The target, a DUF2442 domain-containing protein from Methylobacter: MAAVIRVVPREDYSLELWFNTGDHRLFDARPYLNRGVFTRLQDISLFKQAFVALNTVCWPGDLDIAPETLYDRSVPLAD

The starting binder, a nanobody: QVQLVESGGGLVQAGGSLRLSCAASGRTSSINPMGWFRQAPGKEREFVAAISWRSGSTYYADSVKGRFTISRDNAKNTVYLQMNSLKPEDTAVYYCAAAVLYYGSSRPYAELYWGQGTQVTVSS

A model of the two together, with the target as the first chain:
Amino acid sequence: MAAVIRVVPREDYSLELWFNTGDHRLFDARPYLNRGVFTRLQDISLFKQAFVALNTVCWPGDLDIAPETLYDRSVPLAD
Amino acid sequence: QVQLVESGGGLVQAGGSLRLSCAASGRTSSINPMGWFRQAPGKEREFVAAISWRSGSTYYADSVKGRFTISRDNAKNTVYLQMNSLKPEDTAVYYCAAAVLYYGSSRPYAELYWGQGTQVTVSS
């Protein structure tokens, strides 16, 4: 399992992700913003409070996305 | 402000099972996610499993997939790790971990909390 070690949220609701595999990837969170409890992340100030815990991305309000989803649904970034 | 108490460790024969528990107490609002790490002697602490508070989604280290199951009881602020088909290489101190978010005046911050650990020993 690829583990998230660093996250940088962007103003366009994307997450810049670094994985323990050395992968640097961009995850578009917009498709998730209409799903149940994740609708709270439409507030950009909350979205920008993303942090890494237990190998994945979390937000205030007990929100998180599984690391497999973050990896599988992100695209590579050139370093 | 948060205390994590593990229980359920012990000595078990290879192929056996154990169930670990971790109860969170104190200021327990905004705890997410919770999970387990382990550390064998002379090794670095490694991730085992975690569970999401709201969605209930689980994720596992590849070495334990299919053998370990993490679950939770939200009413008790407790997570469980069911460990089946145990192998000698599963021998380690198992630590409960939780991320806790605190709200300050204008800048919330997150802290990672650890339990004291519970020993799991798997004999061949």

The target's site includes strand residues Phe51, Ala53, Asp62 and Asp64, loop residues Met1, Leu54 and Pro60, and helical Val37, Arg40 and Gln49. The binder meets it with its CDR loops and part of its framework. Numbering is sequential along each chain, not by an antibody scheme.

Nothing here is measured: all structures and outcomes are computed predictions. Each mutant is compared with the template, the best design up to that point.

Binder Trp53, in CDR2, packs against target Asp62. Is W53G worth synthesizing for tighter binding?

Prediction: No, it probably binds worse. The mutant has no reliable pose. Glycine may leave Asp62 uncovered and loosen the loop.

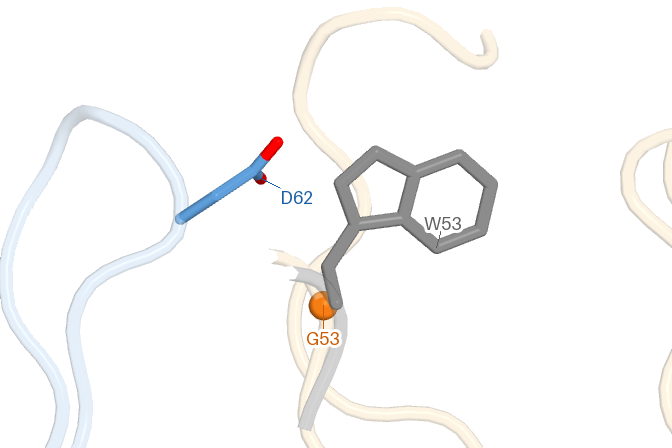
W53G beside target Asp62, with the old side chain gray, the new one orange and target residues blue. Throughout, dashed lines are the polar contacts of just the one model drawn; the text counts only contacts that most of the models share.

Binder Arg54, in CDR2, lies against target Val37 and Asp62, hydrogen-bonds to the Gly61 backbone and sits near the like-charged Arg40. Would R54D disrupt binding?

Prediction: Yes, severely, and its placement becomes uncertain. A short, negative side chain probably covers Val37 poorly and repels Asp62.

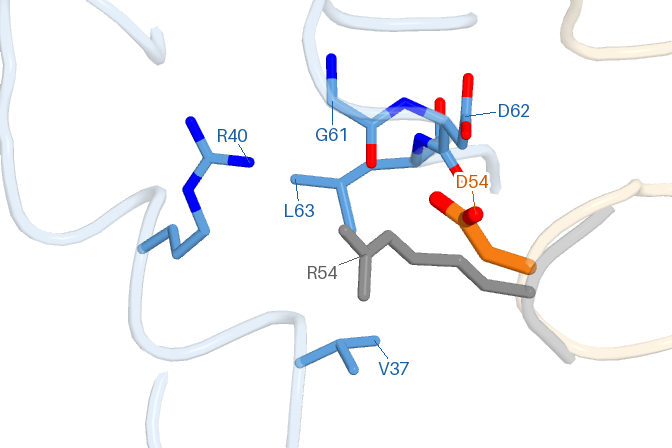
R54D laid onto the template's pose, with target Val37, Arg40, Gly61 and Asp62.

Binder Tyr59, in CDR2, touches target Met1, Thr56 and Pro67 and hydrogen-bonds to the Leu54 backbone. Does the Y59H mutant bind more tightly than the template?

Prediction: No, far less tightly, with no dependable pose. Histidine can form hydrogen bonds, but is probably too short to make this one.

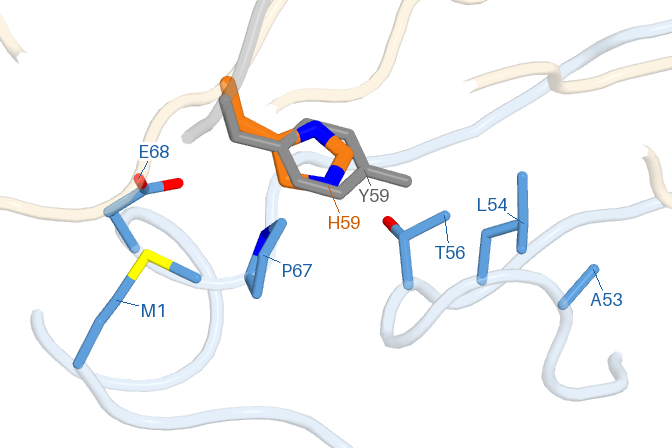
Y59H with target Met1, Leu54, Thr56 and Pro67.

Binder Leu101, in CDR3, rests on target Phe51 and Pro60. Could L101Y give the binder a tighter hold?

Prediction: No, a much looser hold, and the complex is poorly defined. This nonpolar patch may lack room for a long ring with a polar tip.

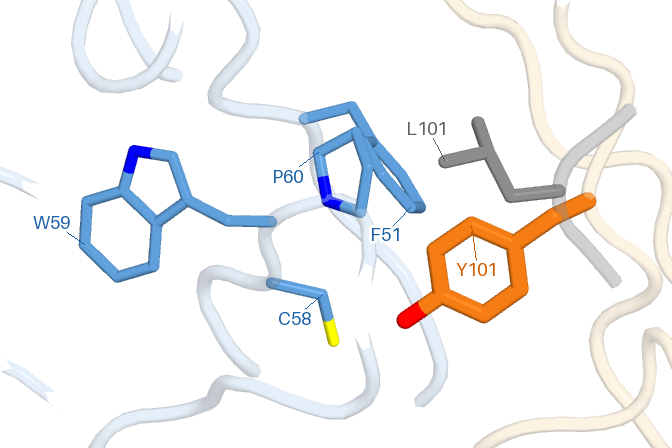
L101Y with target Phe51 and Pro60.

Binder Pro33, in CDR1, sits against target Leu54 and Cys58. Is P33D worth making for tighter binding?

Prediction: No, it probably binds far worse. No convincing pose emerges. The edit likely buries a charge against nonpolar side chains and removes proline's restraint on the loop.

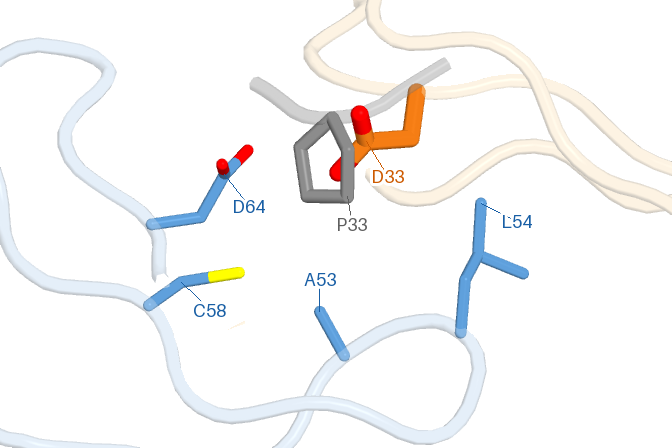
P33D with target Ala53, Leu54, Cys58 and Asp64.

Binder Asn32, in CDR1, contacts target Asp62 and hydrogen-bonds to Asp64. Would N32Y disrupt binding?

Prediction: Yes, binding weakens, and the new contacts are uncertain. A bulky ring probably cannot reproduce the small amide's bond to Asp64.

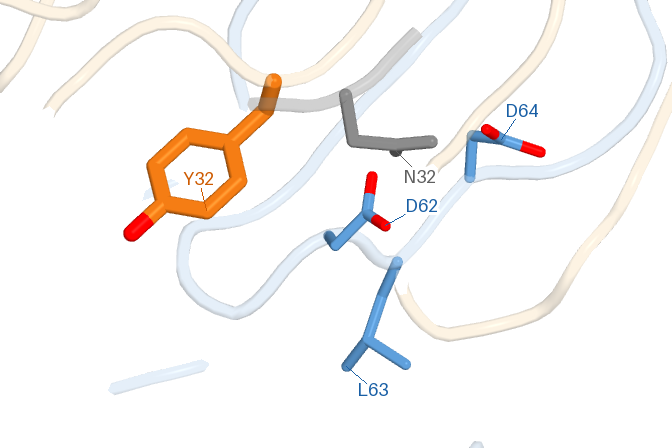
N32Y with target Asp62, Leu63 and Asp64.

P33M replaces the binder proline that meets target Leu54 and Cys58. Does this mutant bind more tightly than the template?

Prediction: No, far less tightly, without a trustworthy pose. Since nonpolar methionine fares poorly just as aspartate does, proline's compact shape or rigidity seems to matter.

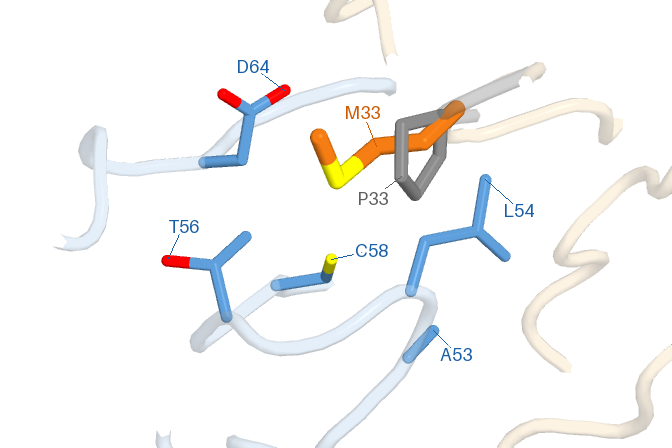
P33M laid onto the template's pose, with target Ala53, Leu54 and Cys58.

Binder Met34, in CDR1, only grazes target Leu54. Could M34R tighten the hold?

Prediction: No, the hold loosens and the pose is unresolved. So faint a contact explains little. This position usually faces a nanobody's core, where a charge could unsettle CDR1.

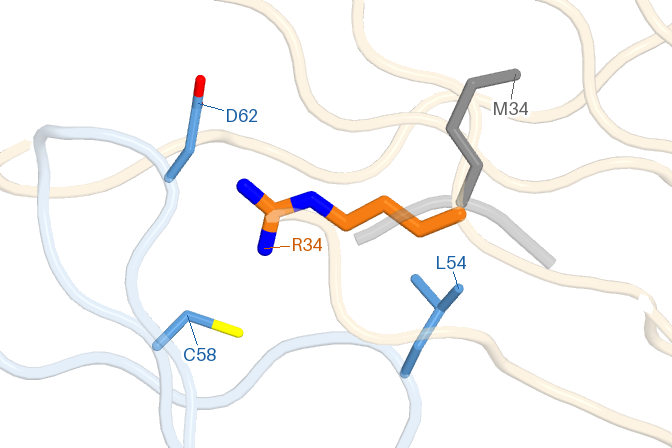
M34R laid onto the template's pose, with target Leu54, Cys58 and Asp62.

N32H puts histidine where the binder's asparagine touches target Asp62 and bonds to Asp64. Is it worth synthesizing for tighter binding?

Prediction: No, it probably binds worse, and it cannot be placed with confidence. Together with N32Y, this suggests that even a polar ring lacks the required geometry.

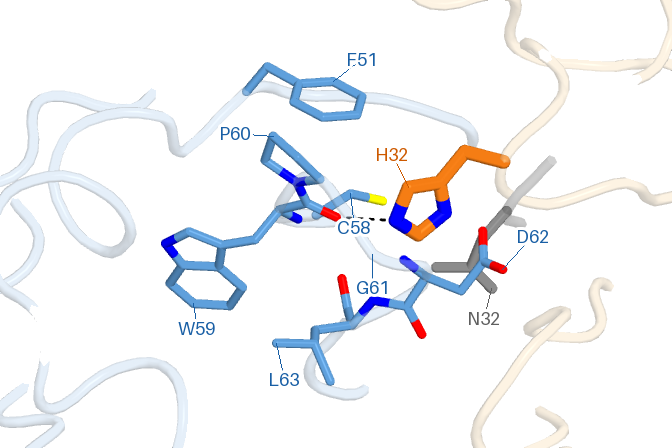
N32H with target Pro60, Gly61, Asp62 and Leu63.

Y59F removes only the hydroxyl from the binder tyrosine that lies on target Met1, Thr56 and Pro67 and bonds to the Leu54 backbone. Would it disrupt binding?

Prediction: Yes, severely, leaving no reliable pose. The ring alone seems insufficient. Both this mutant and Y59H point to a hydroxyl held at the right distance from that backbone.

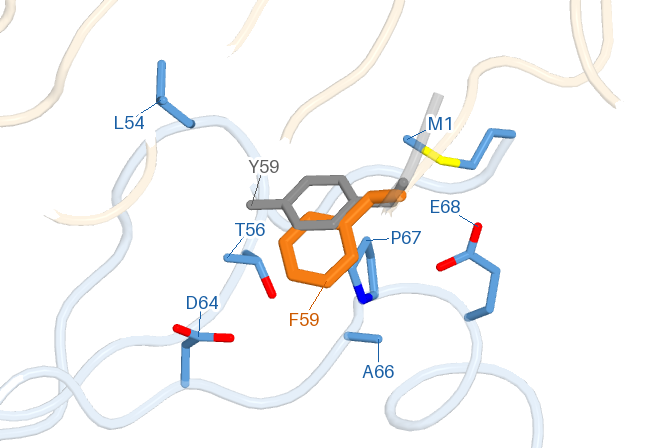
Y59F with target Met1, Leu54, Thr56 and Pro67.

Binder Tyr103, in CDR3, leans on target Pro60. Does the Y103W mutant bind more tightly than the template?

Prediction: No, far less tightly, and its orientation is in doubt. Tryptophan's wider ring may not fit here, and it lacks tyrosine's hydroxyl.

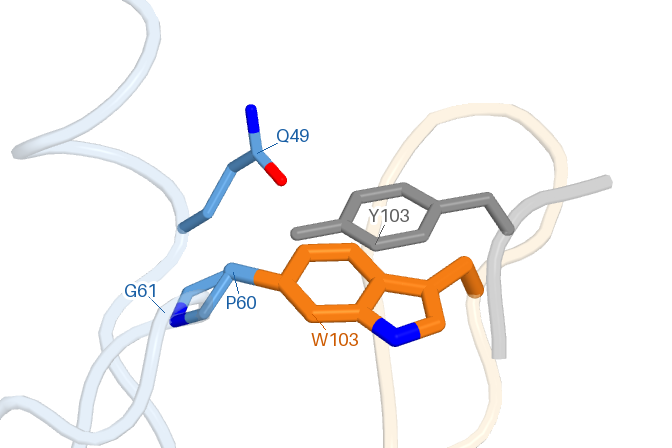
Y103W with target Gln49, Pro60 and Gly61.

Binder Leu112, in CDR3, just brushes target Leu54. Could L112G give a tighter hold?

Prediction: No, a much looser one, with no settled pose. That marginal contact does not account for the loss. Leucine may instead brace CDR3 in its binding shape.

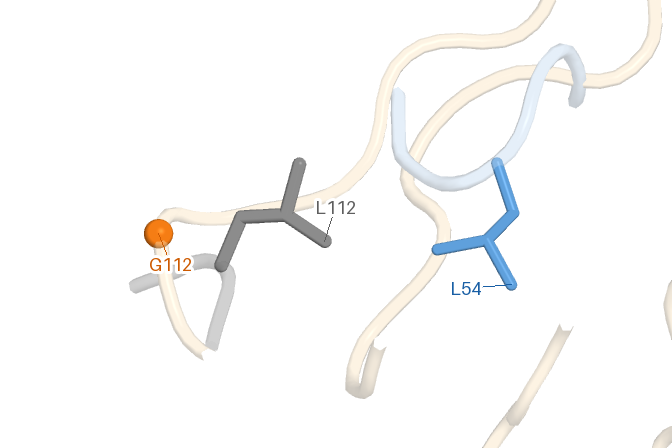
L112G laid onto the template's pose, with target Leu54.

Binder Ser52, in CDR2, hydrogen-bonds to target Asp64. Is S52G worth making for tighter binding?

Prediction: Yes, it likely binds better, and it becomes the template. Gly52 hardly reaches Asp64, but binder Ser55 now bonds to that aspartate, and binder Pro33 gains contact with target Ala53. Removing the side chain may let the loops settle closer, with another serine supplying the bond.

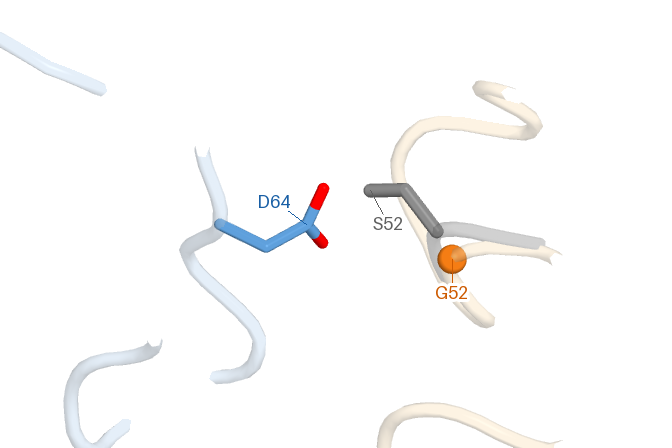
S52G with target Asp64.

Binder Ser106, in CDR3, has no stable contact with the target. Would adding S106G disrupt binding?

Prediction: No, it enhances binding and joins S52G in the template. Gly106 makes no lasting contact either, so contacts offer no explanation. Glycine may allow a more comfortable turn in the loop.

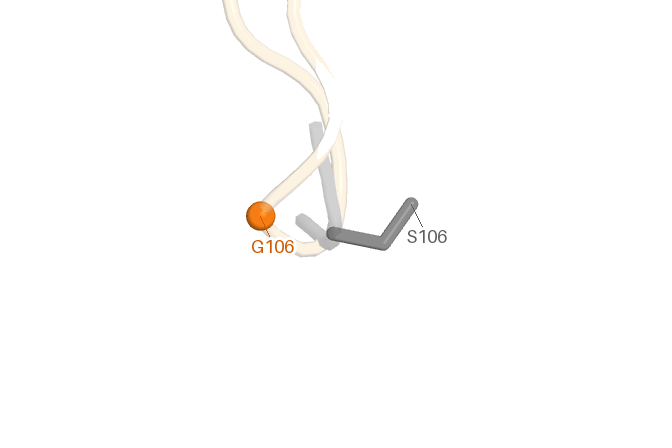
S106G, with no target residue near enough to draw.

Binder Tyr102, in CDR3, also makes no persistent contact with the target. Does the Y102R mutant bind more tightly than the template?

Prediction: Yes, far more tightly, and the edit is carried forward. Arg102 forms no steady contact itself, but binder Tyr103 gains a hydrogen bond to target Gln49, and binder Pro108 now meets target Phe51. Target Leu54 regains contact with binder Phe37 and loses it with binder Ala50. The effect appears indirect, perhaps through a repositioned CDR3.

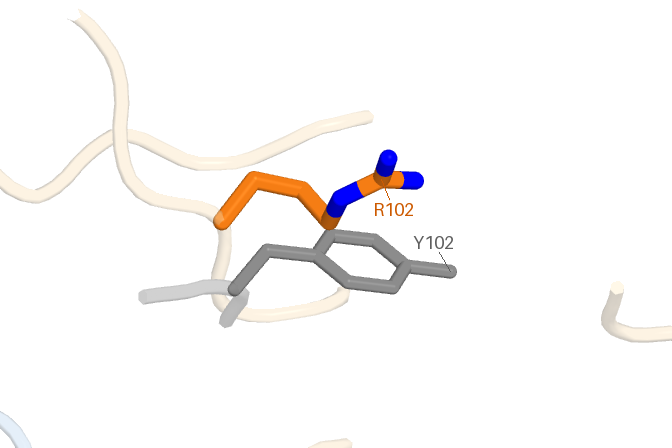
Y102R, with no target residue near enough to draw.

Binder Ile31, in CDR1, lightly touches target Asp62. Could I31L tighten the hold?

Prediction: No, the hold stays similar, so the template keeps isoleucine. Leu31 has no consistent contact with the target, which suggests the original touch contributes little.

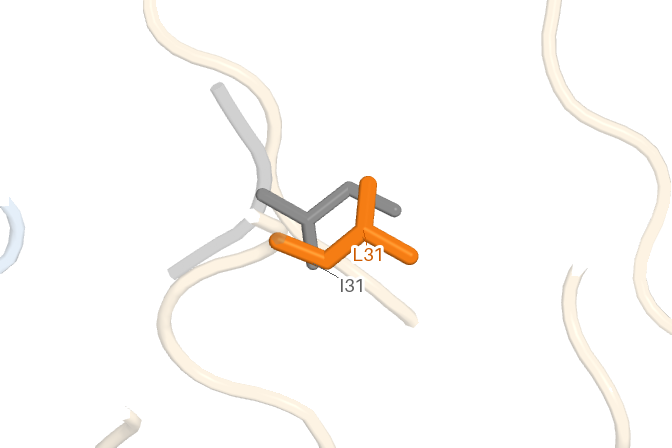
I31L, with no target residue near enough to draw.

Binder Arg54 still lies against target Val37 and Asp62, near Arg40, and bonds to the Gly61 backbone. Is R54L worth synthesizing for tighter binding?

Prediction: Probably not; binding looks unchanged, and arginine stays. The binder's new leucine keeps the packing on Val37 and Asp62, while the hydrogen bond and the like-charge pairing both disappear, perhaps offsetting each other. Set beside R54D, this suggests that packing matters here and a positive charge is optional.

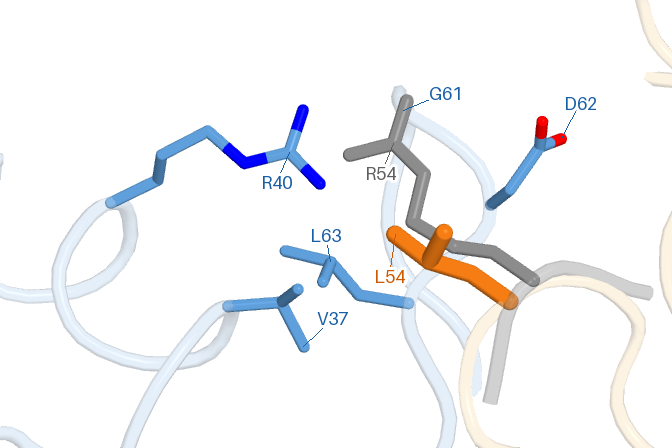
R54L with target Val37, Arg40, Gly61 and Asp62.

The best design overall carries S52G, S106G and Y102R: QVQLVESGGGLVQAGGSLRLSCAASGRTSSINPMGWFRQAPGKEREFVAAIGWRSGSTYYADSVKGRFTISRDNAKNTVYLQMNSLKPEDTAVYYCAAAVLRYGSGRPYAELYWGQGTQVTVSS

It is predicted to bind far better than the starting nanobody, with a confidently modelled interface. That interface also includes a salt bridge from binder Lys65 to target Glu68, which cannot be traced to any single edit.

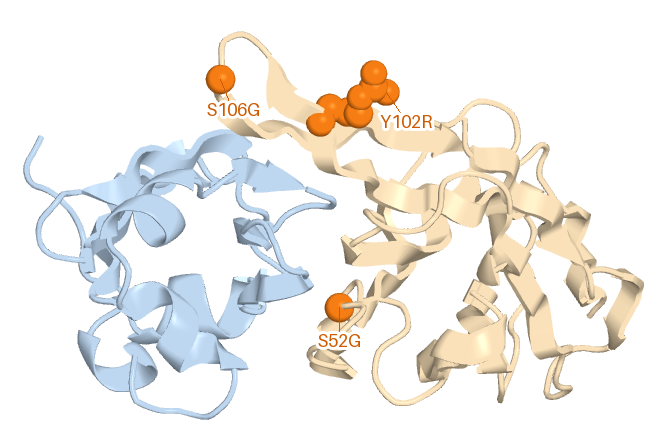
The final complex, with the target pale blue, the binder pale orange and the side chains that differ from the start as orange spheres.

What does this target want from a binder? The predictions favor close-fitting cover for its nonpolar surface: binder Pro33 on target Ala53, Leu54 and Cys58, and binder Leu101 and Pro108 on target Phe51 and Pro60. They also favor well-placed polar groups, with binder Tyr59 reaching the target's Leu54 backbone, binder Asn32 and Ser55 bonding to target Asp64, and binder Tyr103 bonding to target Gln49. At binder position 54, either arginine or leucine can cover target Val37 and Asp62.

Elsewhere on the binder, the predictions favor glycine at 52 and 106 and arginine at 102, all apparently acting indirectly, and they support keeping Met34, Trp53 and Leu112. They argue against aspartate at 33 or 54, bulkier side chains at 32, 33, 101 or 103, and losing the hydroxyl at 59.